# Side-chain changes in a minibinder against a HAD family phosphatase

The starting design is a three-helix minibinder of 71 residues, modelled against a largely helical surface of a HAD family phosphatase from a Chloroflexota bacterium.

Target sequence: MTALLAPNRYRAVIFDMDGLLLDTELLWMRSEEAVFRNHGDTFTYEDKLAVVGTPIPVGSRYMAERLGLPEQEAQIEAELLDLMRAELRRQVDARPGALELVERLRGHLPLAVASNSYADIVRLALAAAGIADAFQAVVTADDVRHPKPAPDLYLLACERLGVAPRDALALEDSPSGVAAAKAAGLACIAVPQFAETDVSAADRVIDSLEQLLAEF

Starting binder sequence: MSRRRRERERVLRLLIYLAGKAGEPKLAEAAREQLERLRAGGDVDPEFLEEARRRVRRAKREFRRLWRRRA

The predicted pose of the binder on its target:
Amino acid sequence: MTALLAPNRYRAVIFDMDGLLLDTELLWMRSEEAVFRNHGDTFTYEDKLAVVGTPIPVGSRYMAERLGLPEQEAQIEAELLDLMRAELRRQVDARPGALELVERLRGHLPLAVASNSYADIVRLALAAAGIADAFQAVVTADDVRHPKPAPDLYLLACERLGVAPRDALALEDSPSGVAAAKAAGLACIAVPQFAETDVSAADRVIDSLEQLLAEF
Amino acid sequence: MSRRRRERERVLRLLIYLAGKAGEPKLAEAAREQLERLRAGGDVDPEFLEEARRRVRRAKREFRRLWRRRA
Repeated sequence: MTALLAPNRYRAVIFDMDGLLLDTELLWMRSEEAVFRNHGDTFTYEDKLAVVGTPIPVGSRYMAERLGLPEQEAQIEAELLDLMRAELRRQVDARPGALELVERLRGHLPLAVASNSYADIVRLALAAAGIADAFQAVVTADDVRHPKPAPDLYLLACERLGVAPRDALALEDSPSGVAAAKAAGLACIAVPQFAETDVSAADRVIDSLEQLLAEF
Repeated sequence: MSRRRRERERVLRLLIYLAGKAGEPKLAEAAREQLERLRAGGDVDPEFLEEARRRVRRAKREFRRLWRRRA
């Protein structure tokens, strides 16, 4: 697998954000807990199991239904996003090797972000981590009709970088993100947070972005 | 609502979202139909419910690391 993933093989790198570059899932969990607390309820393990990895509107629908407010999906979503913005202003941690890899690649290859999150969340998170100016393009749920696993985000990122999909490398942590990248025609390295996550559709699976530092 | 009914509702709701994430829309729809039947005072298909429980237990085992990190 080494020759497929050599750094000079690709003309661009496109990063997922949540769970790949930044450890934002803990911030999402605290925000979800706060939504439930504000409505007199408790966000549980099973609630998180239901919403993890879903697009924000799908998770917000779940939470509204769960809170007995099925007609208030938009209000629950807005509340969740406000709480998440507050979390991001406090602190965001990068995943191991993420900041180092971005710094290694910037100035040598065009970089982009492709995220199912909304533009202001993504930009706030990247700014909080000190890497907002590393990316030639930041493509978000706002920019496309269909989120991951549809290929739309990755196709748009390639367009904005001026590269063919076959010449770009995607870095992803999730099955839906891997599916999106592969459907768009990119090579994809998966870096799942948990060994049991099924990312077998990726061209390569690694344990940490740290493993790529020696390759770039 | 009884303890058993609440548990069955919870399991079926979880299956709707787990199946949706797995790209199994027919399973998600079947789970929603069972949930609606339960909410209307009817009975849930016991074989469907047992399969739903198995699916949920597997997903919980796979998910535990993320939940524990929040502590």

Binder helix 1 lies along target E46, L49, A50, V58 and Y62. Helix 3 sets F63 and W67 against target Y45 and K48, then reaches target D23 and E33 with arginines. Helix 2 contributes a salt bridge from R32 to target E65.

All structures and effects on binding are computed, not measured, and reflect how a predictive model judges the interface. Each round alters the reference, the best design so far, and is compared with it.

## Round 1: K60N/F63D/R65I

K60N/F63D/R65I is predicted to weaken binding sharply. In the reference, binder K60 forms a salt bridge with target E46, F63 rests against target Y45, K48, L49 and V52, and R65 touches target F194. The variant cannot be placed reliably. Losing the charge pair and putting a carboxylate on a mostly nonpolar patch are both plausible causes.

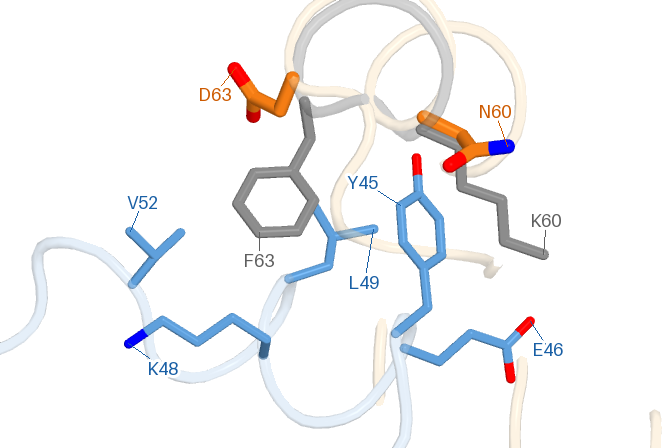
F63D and K60N are overlaid on the reference pose near target Y45, E46 and L49, with old side chains gray, new ones orange and target residues blue. Each close-up shows one of several predicted models, with close polar atoms joined by dashes; only those that persist from model to model count as bonds in the text.

## Round 2: K60Y/F63L

With K60Y/F63L, binding is predicted to weaken greatly, and no dependable pose emerges. Leucine keeps binder position 63 hydrophobic but offers less surface than phenylalanine to target L49 and V52. Tyrosine at position 60 cannot replace the salt bridge to target E46. Either loss could be responsible.

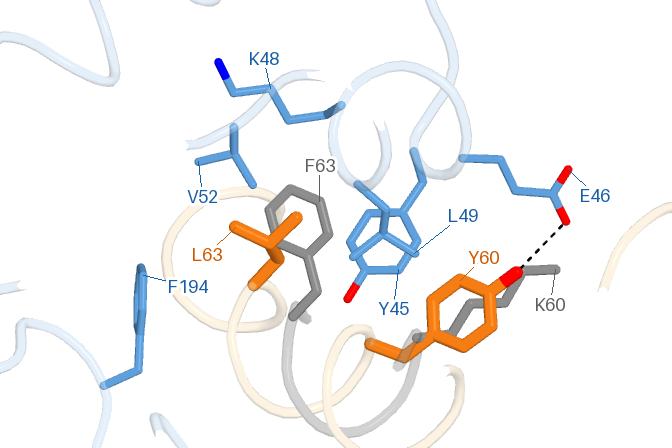
F63L and K60Y appear with target Y45, E46, L49, V52 and F194.

## Round 3: R8A/L14A/E62R

R8A/L14A/E62R is predicted to weaken binding markedly. Beforehand, binder L14 in helix 1 touches target E46 and A50, E62 in helix 3 touches target E196, and R8 has no lasting partner on the target. The variant's placement is uncertain, and the old contacts do not reveal which change matters.

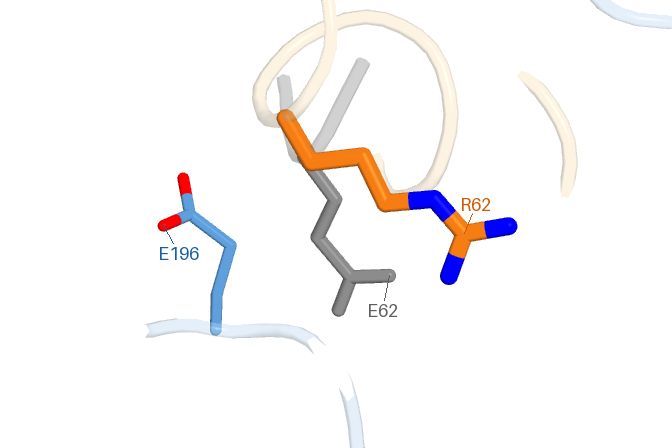
E62R is overlaid on the reference pose beside target E196.

## Round 4: L14Q/A59I/R70Y

The prediction for L14Q/A59I/R70Y is much weaker binding, without a reliable pose. Glutamine brings a polar group to where binder L14 meets target E46 and A50, and isoleucine adds bulk where binder A59 meets target L49. Tyrosine removes the charge that pairs binder R70 with target E33. Crowding or the missing salt bridge may contribute.

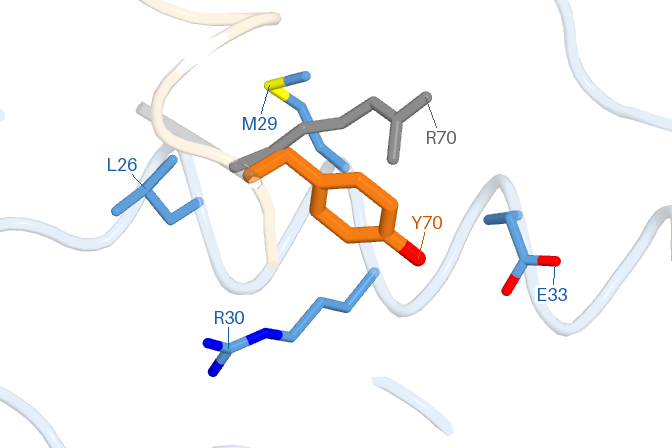
R70Y is shown with target L26, M29, R30 and E33.

## Round 5: Y17W/K60H

Y17W/K60H is predicted to weaken binding severely. Binder Y17, in helix 1, fits against target A50, V58 and Y62 and hydrogen-bonds to target E65 and the Y62 backbone. The variant has no trustworthy placement. The larger indole may fit this site poorly, while histidine, short and mostly neutral, is an unlikely substitute for binder K60 opposite target E46.

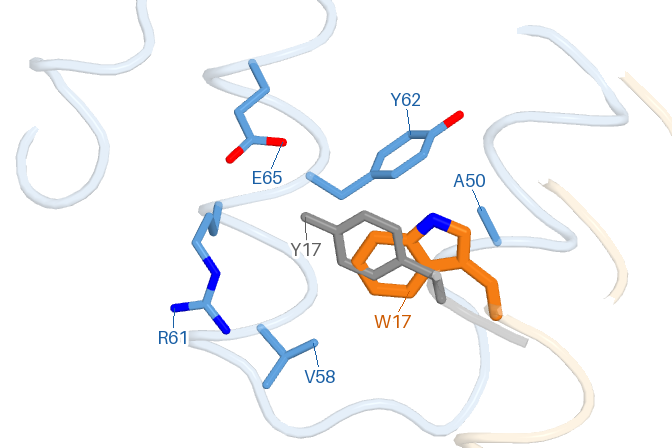
Y17W is shown among target A50, V58, R61, Y62 and E65.

## Round 6: R13I/K21V

For R13I/K21V, a large weakening of binding is predicted. Binder R13 leans on target Y62 close to the like-charged target R66, while binder K21 hydrogen-bonds to the target backbone at L49 and V52 and touches T54. Although isoleucine removes a possible repulsion, no clear pose results. One likely cost is that valine has neither the reach nor the amino group to engage those backbone carbonyls.

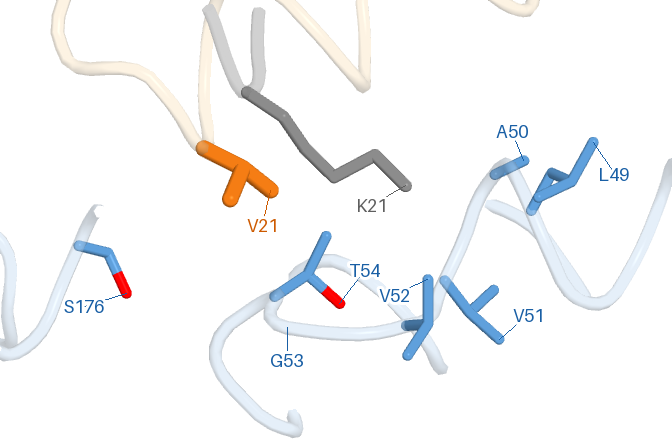
K21V appears beside target L49, A50, V52 and T54.

## Round 7: A28S/A71R

A28S/A71R is predicted to strengthen binding, and the variant becomes the reference. Neither binder position 28, in helix 2, nor position 71, at the C terminus, holds a steady target contact before or after. Elsewhere, the backbone of binder R64 gains a hydrogen bond to target Y45. A subtle shift in seating, or extra positive charge near an acidic surface, could be involved, but direct contacts do not explain the gain.

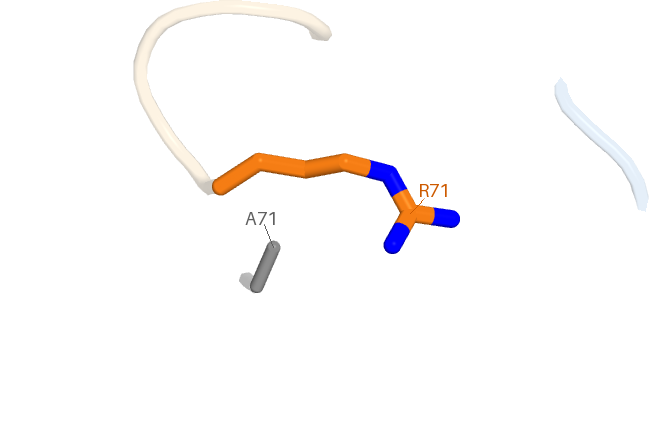
A71R is shown with no target residue close enough to be drawn.

## Round 8: Y17D/K60F

On the reference that now carries S28 and R71, Y17D/K60F is predicted to weaken binding greatly. Aspartate removes the binder ring that lies against target V58 and Y62 and would bring a negative charge near target E65. Phenylalanine cannot pair with target E46 as binder K60 does. Both changes look unfavorable, though the variant's pose is too uncertain to show new contacts.

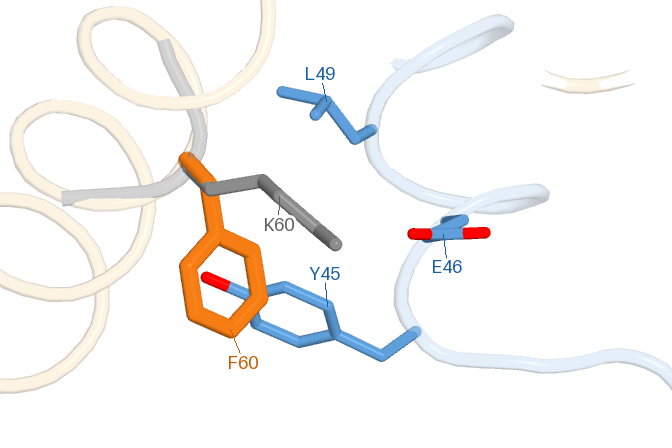
K60F is overlaid on the reference pose near target Y45, E46 and L49.

## Round 9: R64P/R65E

Binding is predicted to weaken steeply with R64P/R65E, and the binder finds no settled position. In the reference, binder R64 touches target Y45 and hydrogen-bonds to it through the backbone, while binder R65 now forms a salt bridge with target E196. Proline may distort helix 3, and glutamate would turn an attraction into a repulsion.

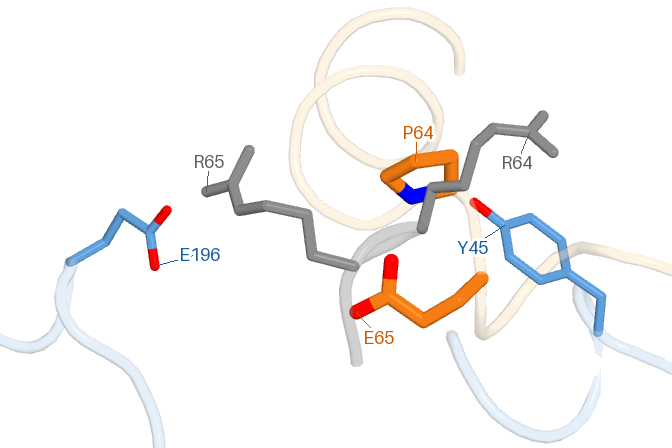
R64P and R65E are overlaid on the reference pose with target Y45 and E196.

## Round 10: L18I/K21T/K60Y

L18I/K21T/K60Y is predicted to weaken binding by a wide margin. Binder L18 touches target L49, K21 bonds to the neighboring target backbone, and K60 pairs with target E46. No reliable pose remains. The loss of both lysine amino groups is a plausible cause, and the β-branched isoleucine and threonine may also destabilize helix 1.

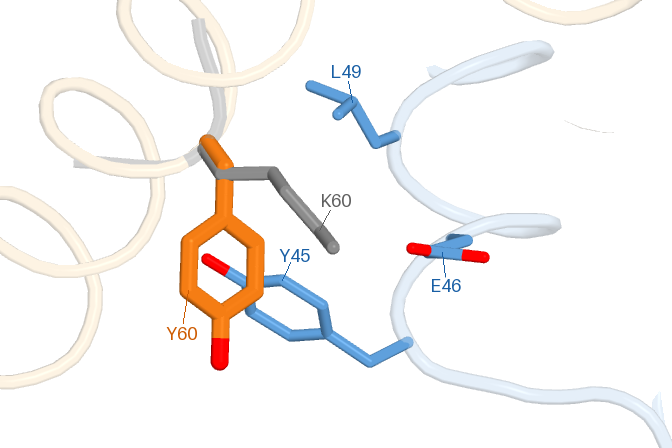
K60Y is overlaid on the reference pose beside target Y45, E46 and L49.

## Round 11: E36D/F63D/R64M

E36D/F63D/R64M gives far weaker predicted binding and an unresolved placement. Binder E36, in helix 2, has no regular target partner, and methionine could in principle keep the backbone bond from binder position 64 to target Y45. Suspicion therefore falls on F63D, which again swaps a ring for a charge beside target L49 and V52, although this round does not isolate it.

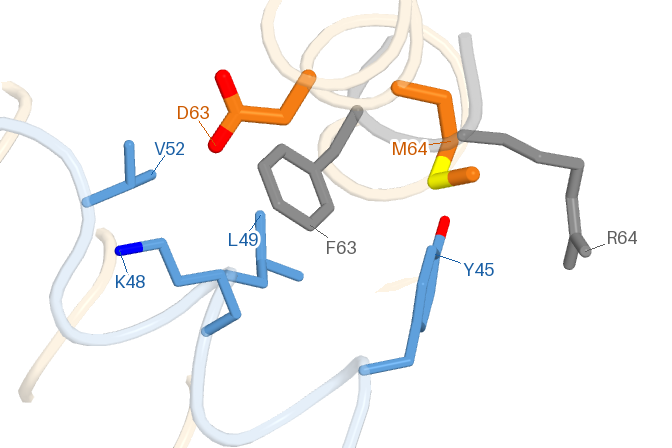
F63D and R64M are overlaid on the reference pose with target Y45, K48, L49 and V52.

## Round 12: L14A/R39Q/R55A

L14A/R39Q/R55A is predicted to weaken binding heavily, leaving the pose undefined. Of these binder residues, only L14 consistently touches the target, at E46. Replacing R39 in helix 2 and R55 in helix 3 lowers the binder's positive charge, which might affect its fold or its long-range attraction to the target. The contacts alone do not account for the result.

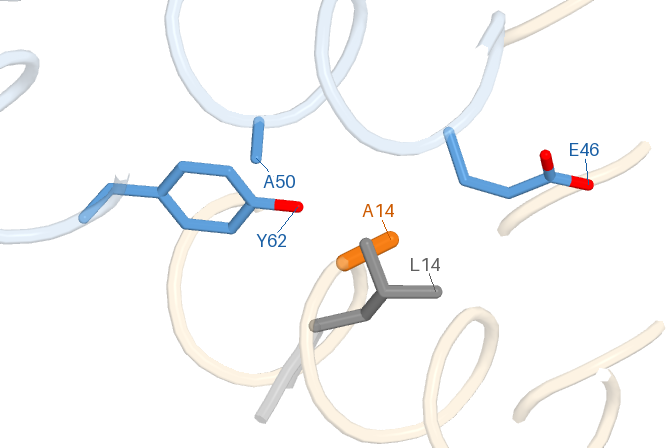
L14A is shown with target E46, A50 and Y62.

## Round 13: R13D/R70N

A large loss of binding strength is predicted for R13D/R70N. In the reference, binder R13 lies against target Y62, and binder R70 against target L26 and M29. The variant cannot be positioned with confidence. Aspartate might suit the nearby target R66, but both replacements are short and probably give up the surface contact that arginine's long chain provides.

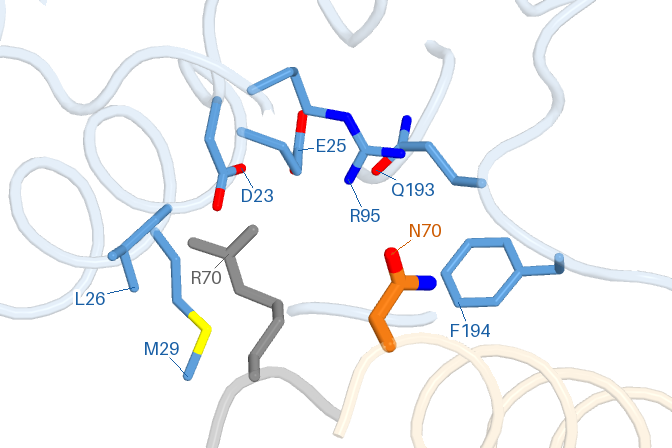
R70N is overlaid on the reference pose near target D23, E25, L26 and M29.

## Round 14: Y17Q/K60Y

Y17Q/K60Y is predicted to weaken binding drastically, with no credible pose. Glutamine can form hydrogen bonds but lacks the aromatic face that binder Y17 presents to target V58 and Y62. Tyrosine at binder position 60 again removes the partner of target E46, so the two possible costs cannot be separated.

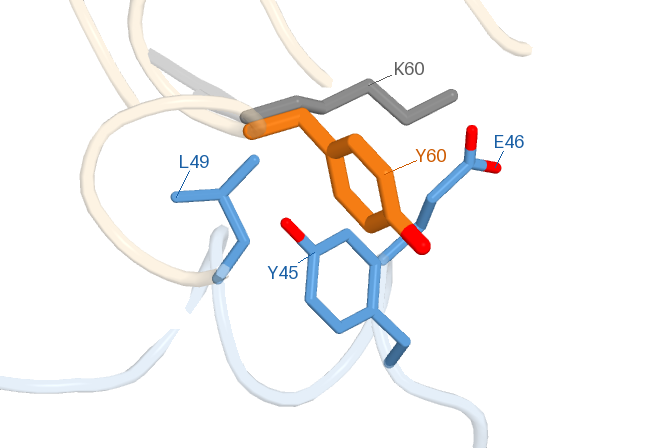
K60Y is overlaid on the reference pose with target Y45, E46 and L49.

## Round 15: L14A/G20A/E62R

L14A/G20A/E62R is predicted to strengthen binding greatly, and the variant becomes the reference. Binder A14 still touches target E46, and binder R62 lies against target F194, whereas E62 in the preceding reference has no steady contact. Binder A20, like the glycine it replaces, has no lasting target partner, but it may stiffen helix 1.

The wider interface also shifts. Binder R10 gains contact with target T44, K60 with target L49, and F63 with target F194. The F63 ring leaves target Y45, and binder Y17 loses its hydrogen bonds to target Y62 and E65.

L14A and E62R also occur together in round 3, with the opposite outcome. Their effect therefore appears to depend on context: here binder R8 is retained, and A20, S28 and R71 are present. No single change can take the credit.

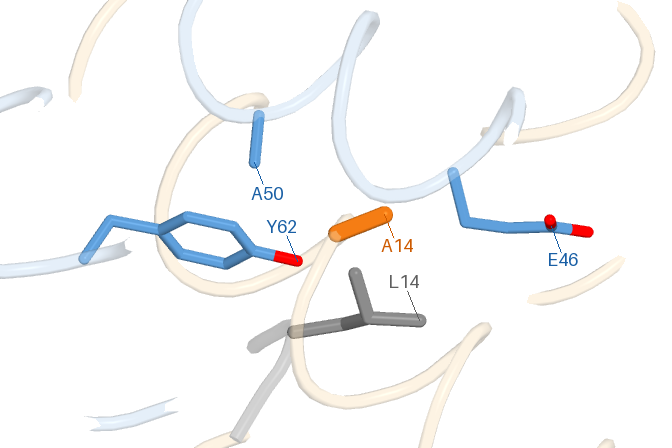
L14A appears beside target E46, A50 and Y62.

## Round 16: K60W/R62F/R64L

With K60W/R62F/R64L, binding is predicted to weaken sharply, and the placement becomes unreliable. In the reference, binder K60 lies along target Y45 and L49 while pairing with E46, R62 meets target F194, and the R64 backbone bonds to target Y45. These hydrophobic replacements strip positive charge from helix 3, and tryptophan may also crowd the interface.

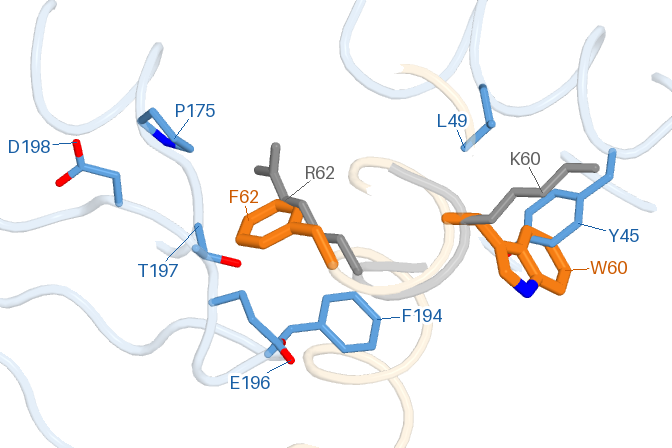
K60W and R62F are overlaid on the reference pose near target Y45, L49, F194 and E196.

## Final design: L14A/G20A/A28S/E62R/A71R

The best design is the round 15 variant, which also carries the round 7 changes. It is predicted to bind far more strongly than the starting design, and its interface is modelled with confidence.

Final binder sequence: MSRRRRERERVLRALIYLAAKAGEPKLSEAAREQLERLRAGGDVDPEFLEEARRRVRRAKRRFRRLWRRRR

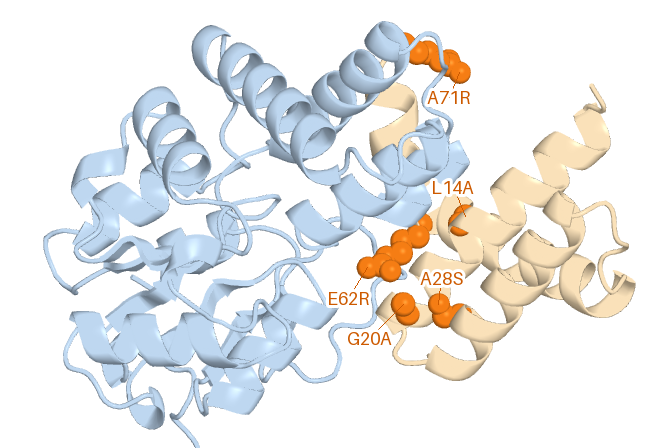
The whole final complex is shown with the target pale blue, the binder pale orange and the side chains that differ from the start as orange spheres.

## What the predictions favor for this target

The predictions favor an aromatic center flanked by long, basic side chains. Because every round combines changes, the needs of individual positions are inferences.

At the center, binder Y17 covers target A50, V58 and Y62, and its ring appears to matter more than its hydrogen bonds. Binder F63 covers target L49, V52 and F194. Binder W67, which is never varied, spans target M29, Y45 and K48, while the nonpolar binder residues L18 and A59 meet target L49.

Around this center, the favored design keeps binder K21 for hydrogen bonds to the target backbone at L49, A50 and V52. Binder R10 and K60 pair with target E46, R69 with target D23, and R70 with target E33. Alanines at binder positions 14 and 20 and arginine at 62 are favored as a set, on a background containing S28 and R71.

The predictions argue against replacing binder Y17, K21, K60 or F63, since every variant that does so fares much worse. They also suggest avoiding acidic residues at binder positions 13, 17, 63 and 65, proline within helix 3, and the exchange of that helix's basic side chains for bulky hydrophobic ones.